# Binder edits against a DUF1330 domain-containing protein

The target was a DUF1330 domain-containing protein from Pseudomonadota.

Target sequence: MNNPALFVAEFEISDAEGMTPYLTQIGATLEPFGGRLVSLDHNVVSLEGDTVKGGMAVIAFDDMEKAQAWYHSAAYQAIIPIRQKAARTRAYIIDGLAQ

Starting binder sequence: MSESEKKIALSKKLINEAKERTLKKAKEDPESKSPKEWLGVFYYDVLKLILQNGVDGYSKDELKAFAEEFAKKAKELKEEIKKLQ

The predicted pose of the binder on its target:
Amino acid sequence: MNNPALFVAEFEISDAEGMTPYLTQIGATLEPFGGRLVSLDHNVVSLEGDTVKGGMAVIAFDDMEKAQAWYHSAAYQAIIPIRQKAARTRAYIIDGLAQ
Amino acid sequence: MSESEKKIALSKKLINEAKERTLKKAKEDPESKSPKEWLGVFYYDVLKLILQNGVDGYSKDELKAFAEEFAKKAKELKEEIKKLQ
Repeated sequence: MNNPALFVAEFEISDAEGMTPYLTQIGATLEPFGGRLVSLDHNVVSLEGDTVKGGMAVIAFDDMEKAQAWYHSAAYQAIIPIRQKAARTRAYIIDGLAQ
Repeated sequence: MSESEKKIALSKKLINEAKERTLKKAKEDPESKSPKEWLGVFYYDVLKLILQNGVDGYSKDELKAFAEEFAKKAKELKEEIKKLQ
């Protein structure tokens, strides 16, 4: 039995128009792996530590294997450079809890 | 309408909705963010709406039409934000 996994990304967009190909393609990359948007927010309330600049996205997967397989998939890897060129990013995957 | 035409029409509707929602926020607190920062908010809202509506699998021509509409609305939004500030 595997706990769900969460892909978490902080990104500060510097070139919104340049991000358009990423925007239009990311959904198709997620679908084969069951990725589901949990949250996408640009008004992050910073409480302690360094302030999150820009926004955050949270995408859930049924397990860690699915999340990592998505991230390393040919389809997603092909669009990562678009995102990295147009936004400063920090991303990671964490275990979630069932339910 | 073809499936491609429906996708583009929906995309344009969602892009415009994101522009209007962003502008509404900017009118409520016009000096909280620069025009560039408000464009970031706009992008986030477009992405959210596209993903929530399950729109994906854009062809090369659909991506081009999307990018043109996004750029058009981004320019309009930037000009409207500047008027508020």

Every structure and binding outcome here came from computational prediction, not measurement.

## F70W

With F70W, the binder was predicted to bind far worse than the starting design. F70, on the binder's third helix, had rested against target A16 and E17. The mutant could not be placed reliably on the target, so it was only an inference that tryptophan was too bulky there.

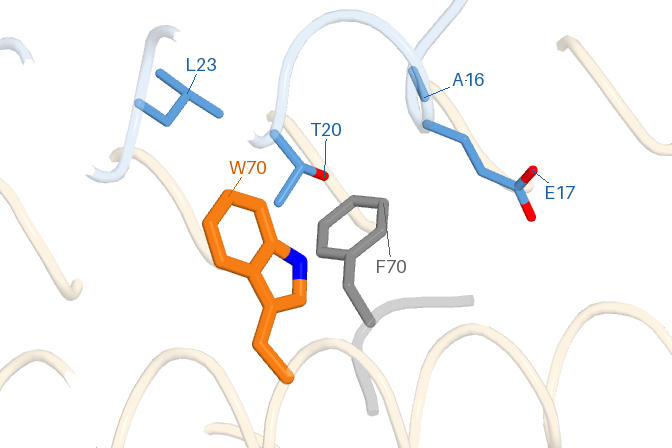
F70W near target A16, E17, T20 and L23, with the old side chain gray, the new one orange and target residues blue. Only one of the repeated predictions is pictured each time, with dashes for its possible hydrogen bonds; only those that persist from model to model count as bonds in the text.

## Y44N

Taken on its own, Y44N appeared to disfavor predicted binding. On binder helix 2, Y44 had contacted target F11, I13, L40, H42, G54 and G55, hydrogen-bonding to the backbone of F11 and G55. No dependable complex emerged for the mutant. A short, polar asparagine probably covered this largely hydrophobic patch poorly.

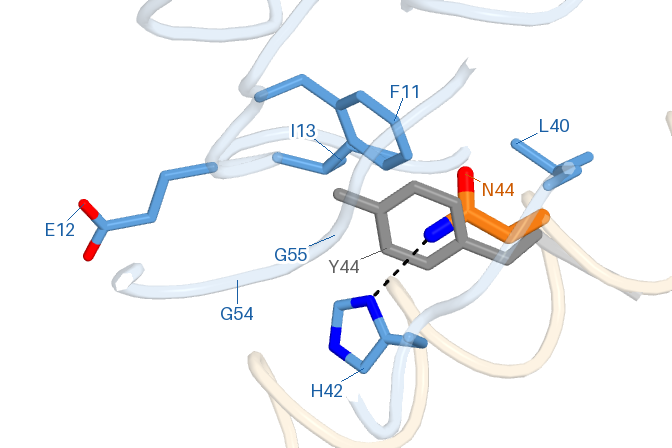
Y44N among target F11, I13, L40, H42 and G55.

## K25Q

K25Q had essentially no effect on predicted binding. The lysine on binder helix 1 had hydrogen-bonded to target H42, whereas glutamine only grazed H42 and N43. A new hydrogen bond from binder K33 to target N43 may have compensated. The starting sequence remained the working design.

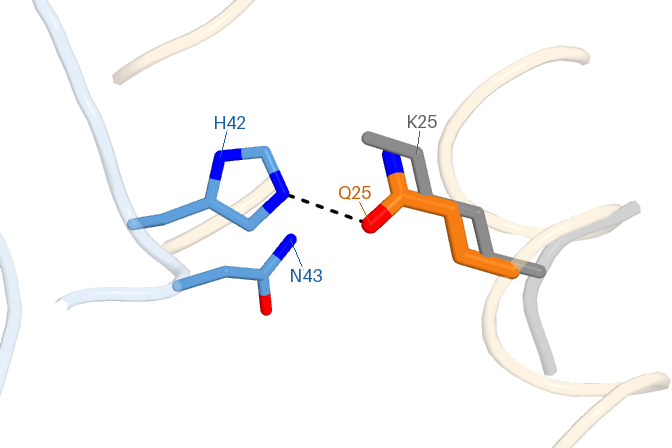
K25Q beside target H42 and N43.

## V41A+I50V+F70T

Incorporating V41A+I50V+F70T left predicted affinity about the same. On helix 2, A41 still met target H42, but V50 hardly reached target L23. T70 gave up target A16 and E17 for a brush with T20. Binder Y44 gained a hydrogen bond to the target I13 backbone, possibly offsetting the lost packing. The edits were not kept.

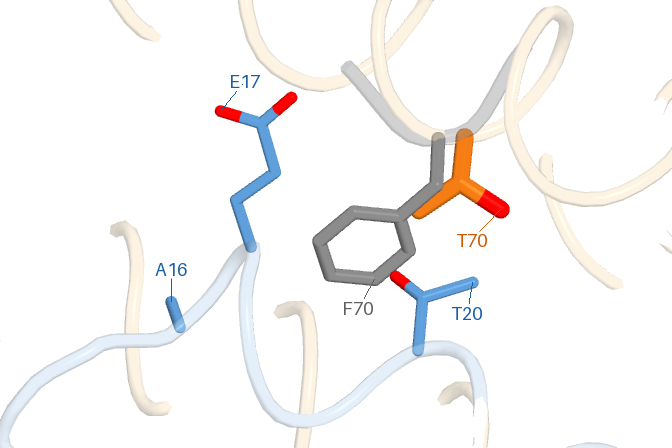
F70T with target A16, E17 and T20.

## L47R+F70E+A71D

The L47R+F70E+A71D mutant was predicted to associate far less readily than the working design, and its placement was uncertain. L47, on helix 2, had lain against target L23 and L40, while positions 70 and 71 sat near target E17. Burying arginine between leucines and bringing acids near a glutamate were both plausible penalties, but could not be separated.

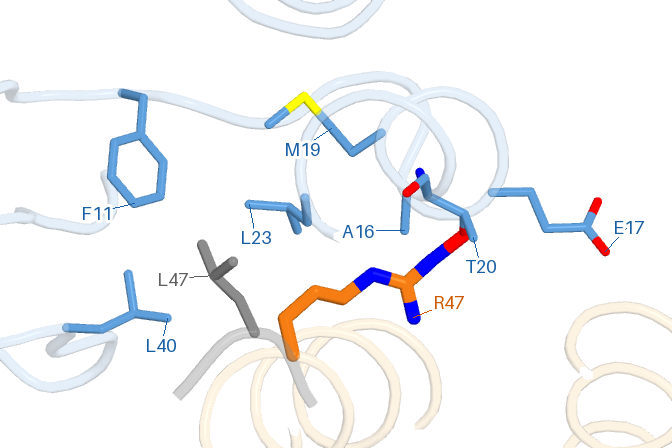
L47R with target residues including F11, L23 and L40.

## K36F

When K36F was made, modelled binding became much worse. K36, on helix 2, had leaned on S14 in a target loop. An aromatic ring may have suited that polar spot poorly, though the mutant gave no trustworthy arrangement to inspect.

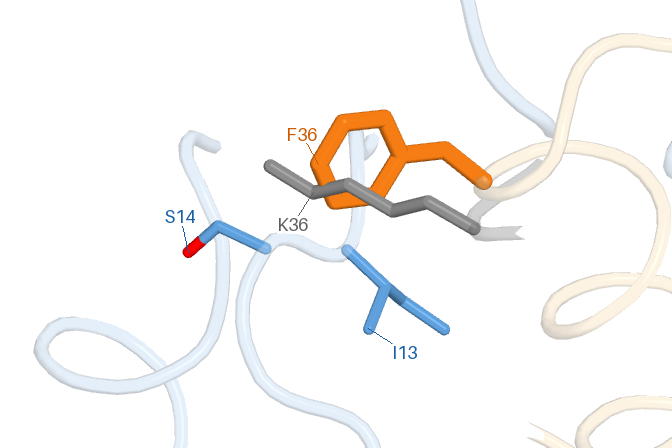
K36F beside target I13 and S14.

## V46L

By itself, V46L appeared to strongly favor predicted binding, and it entered the working design. Both side chains reached from helix 2 to target L23, but leucine is longer and generally more comfortable in a helix. It may have seated the helix better, since binder Y44 gained a hydrogen bond to the target I13 backbone. The gain came despite binder D56 approaching the like-charged target E31.

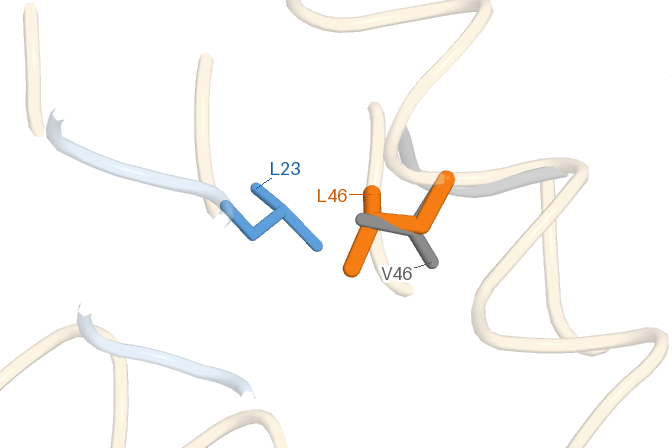
V46L next to target L23.

## L63Q

L63Q greatly improved predicted binding and joined V46L in the working design. This helix 3 position switched its contact from target T24 to Q25. No new hydrogen bond appeared, but a polar amide plausibly suited these polar neighbors better than leucine had.

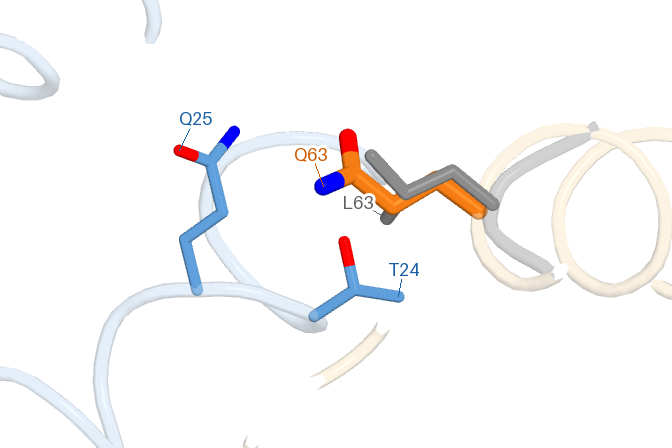
L63Q with target T24 and Q25.

## I50M

Incorporating I50M reduced predicted affinity. Methionine kept isoleucine's contact with target L23, but binder K25 lost its packing against target H42, as did binder Y43 against target A16. The longer side chain may have nudged the interface out of its earlier fit.

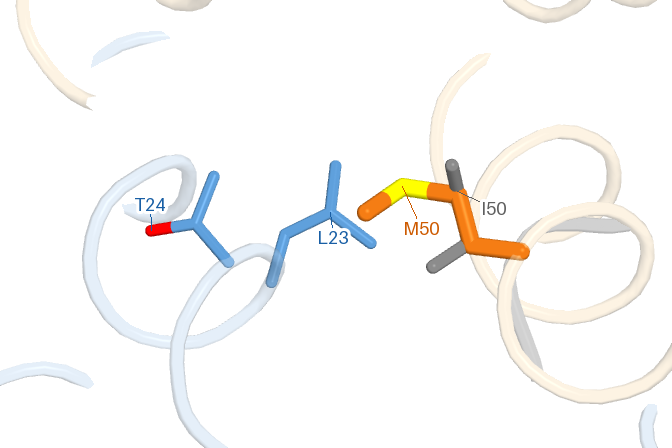
I50M near target L23 and T24.

## L47Y

The L47Y mutant was predicted to associate much less readily than the working design. Tyrosine retained target L23 and L40 and also reached I26. However, binder Y43 and Y44 lost their hydrogen bonds to the backbone of target L23 and I13, respectively. The larger ring seemed to gain its extra contact at its neighbors' expense.

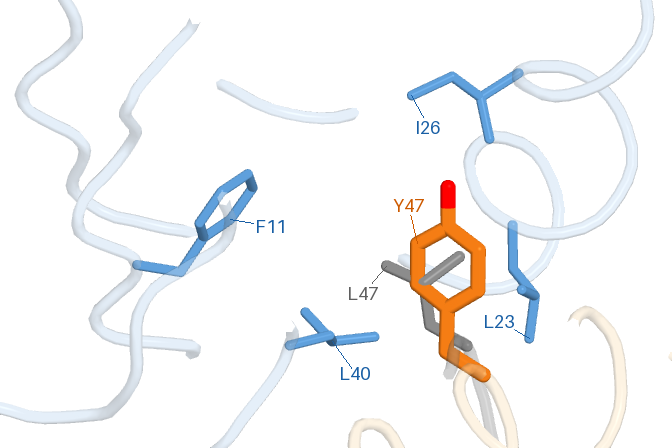
L47Y among target F11, L23, I26 and L40.

## D56L

With D56L, the binder was expected to bind about equally well, and the edit was not kept. The aspartate, in a binder loop, had touched target G27 and A28, while leucine touched G27 and E31. Any relief from removing an acid near E31 may have been cancelled by exposing a greasy side chain.

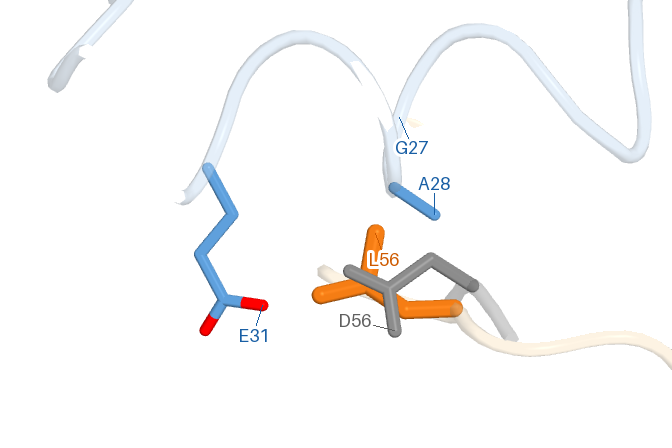
D56L beside target G27, A28 and E31.

## K36Q+Y43L+Q63S

Taken together, K36Q+Y43L+Q63S appeared neutral for predicted binding and was not carried forward. On helix 2, L43 preserved tyrosine's contacts with target I13, A16, M19 and L23, but not its backbone hydrogen bonds. Q36 hydrogen-bonded to the target S14 backbone, and S63 to target T24. Either these changes balanced out, or the tyrosine's hydrogen bonds had mattered little.

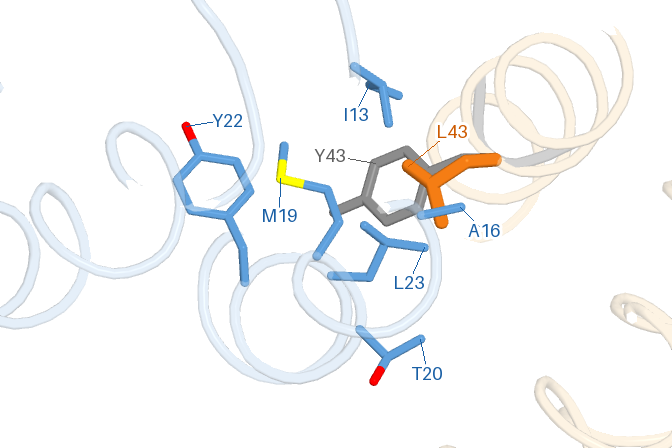
Y43L among target I13, A16, M19 and L23.

## L46M

L46M sharply weakened predicted binding. Methionine still met target L23, but the salt bridge from binder K48 to target D41 disappeared. Binder Y43 also left target A16, and Y44 lost its bond to the target I13 backbone. Alongside the valine result, this suggested that position 46 depended on leucine's shape as well as its hydrophobicity.

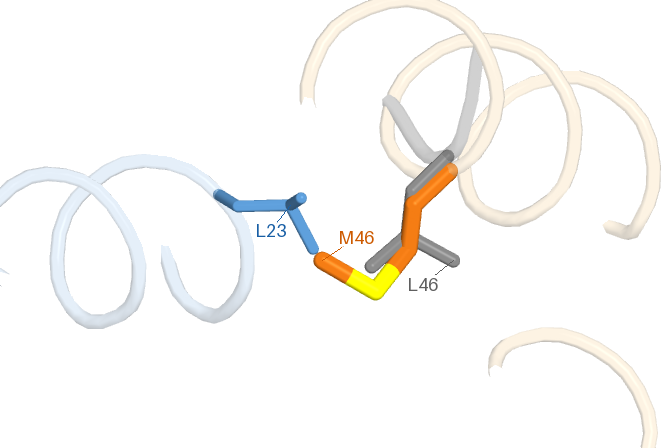
L46M next to target L23.

## Y44F+L47P+A67L

Incorporating Y44F+L47P+A67L greatly reduced predicted affinity, and the binder shifted on the target. F44 lacked tyrosine's backbone hydrogen bonds, P47 still touched target L23 and L40, and position 67 on helix 3 skimmed target T24 instead of T20. Proline was a natural suspect because it disrupts helices, but it was never tested alone.

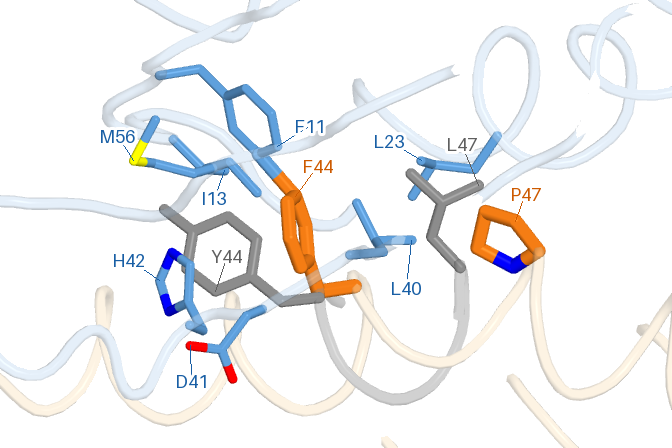
Y44F+L47P with target F11, I13, L23, L40 and H42.

## K48D

The K48D mutant was predicted to associate far less readily than the working design. From helix 2, K48 had lain along target L40, hydrogen-bonded to its backbone and formed a salt bridge with target D41. Aspartate only brushed target L37 and L40. It probably lacked both the reach and the charge for this site.

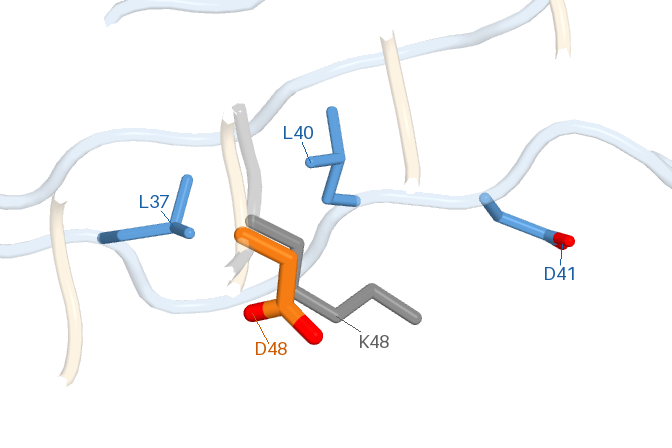
K48D near target L37, L40 and D41.

## Y44F

When Y44F was made alone, modelled binding stayed about level, and the working design kept tyrosine. Phenylalanine lost the hydrogen bonds to the target backbone but nestled against target F11, I13, L40, H42, G55 and M56. Hydrophobic coverage therefore seemed more important than the hydroxyl, and this edit alone could not account for the Y44F+L47P+A67L result.

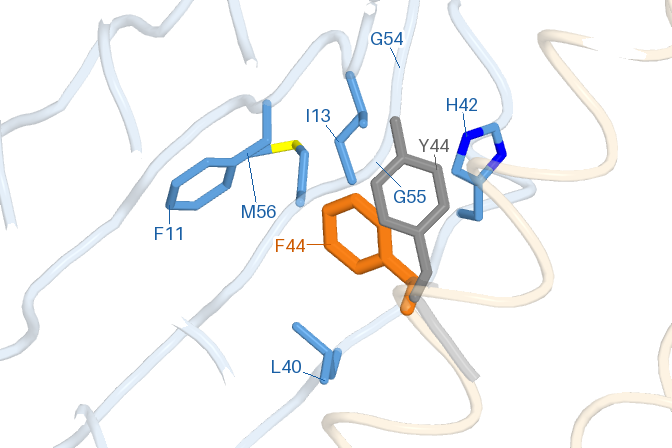
Y44F among target F11, I13, L40, H42, G55 and M56.

## K33G+K48R+F70H

As a set, K33G+K48R+F70H appeared to strongly disfavor predicted binding. Loop position 33 lost its faint contact with target H42. R48 held on to target L40 but, despite its positive charge, made no salt bridge with D41. H70 traded packing against target A16, E17 and T20 for a hydrogen bond to T20. Any of these changes could have contributed.

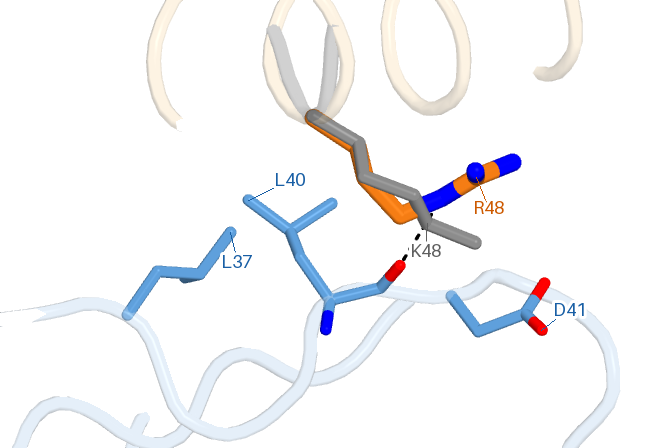
K48R near target L37, L40 and D41.

## K36S+G40W+V41T

K36S+G40W+V41T, all on helix 2, severely weakened predicted binding. S36 let go of target S14, while T41 stayed against target H42. W40 touched target I13 and hydrogen-bonded to its backbone, where glycine had scarcely reached. Yet binder K25 lost target H42, and binder Y43 lost target A16. Tryptophan's bulk may have displaced them, although no mutant isolated it.

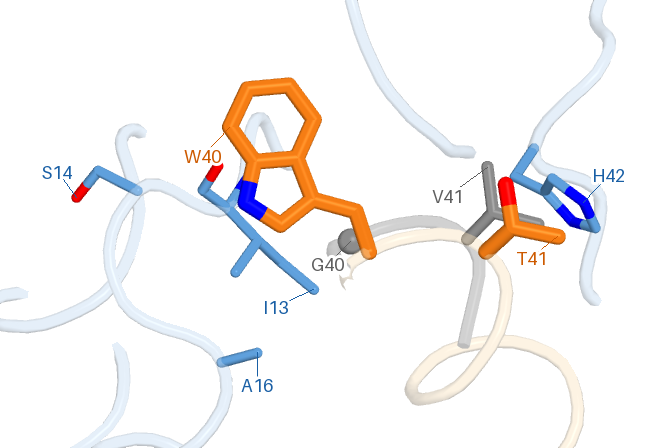
G40W+V41T with target I13, S14, A16 and H42.

## Y43V+Y44I+D56S

Incorporating Y43V+Y44I+D56S boosted predicted affinity, and this mutant became the working design. V43 retained target I13, A16, M19 and L23, while I44 settled against target I13, L40 and D41. S56 kept target G27 and A28 and hydrogen-bonded to E31, replacing a likely repulsion.

The hydrogen bonds from both tyrosines and binder K48 to the target backbone were gone. Compact hydrophobic packing and a better-matched loop apparently outweighed that loss, though no single edit could be credited.

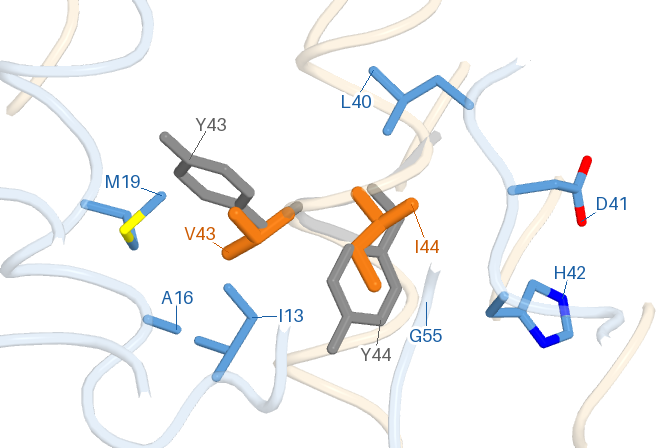
Y43V+Y44I among target I13, A16, M19, L40 and D41.

## The final design

The best design overall carried Y43V+Y44I+V46L+D56S+L63Q. It was predicted to bind far better than the start, with a confidently modelled interface.

Final binder sequence: MSESEKKIALSKKLINEAKERTLKKAKEDPESKSPKEWLGVFVIDLLKLILQNGVSGYSKDEQKAFAEEFAKKAKELKEEIKKLQ

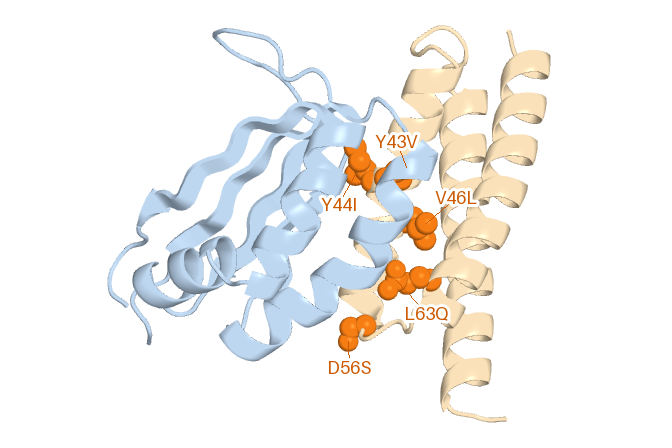
The whole final complex, with the target pale blue, the binder pale orange and side chains that differ from the start as orange spheres.

## What this target wanted from a binder

The predictions favored a hydrophobic face on binder helix 2, covering target I13, M19, L23 and L40. Leucine was the best residue tried at both 46 and 47. Positions 43 and 44 accepted aromatic or aliphatic side chains, and their hydrogen bonds to the target backbone were dispensable. On helix 3, F66 and F70 extended the packing along the target helix from A16 to T24.

Around that core, the predictions favored polar partners: lysine at 48 for target D41, glutamine at 63 near target T24 and Q25, and, as part of a combined change, serine at 56 for target E31.

The single edits to avoid were those that put large rings at 36 or 47, tryptophan at 70, methionine at 46 or 50, asparagine at 44 or aspartate at 48. Extra local contacts from a bulky side chain were a poor guide to predicted binding when neighboring contacts were lost.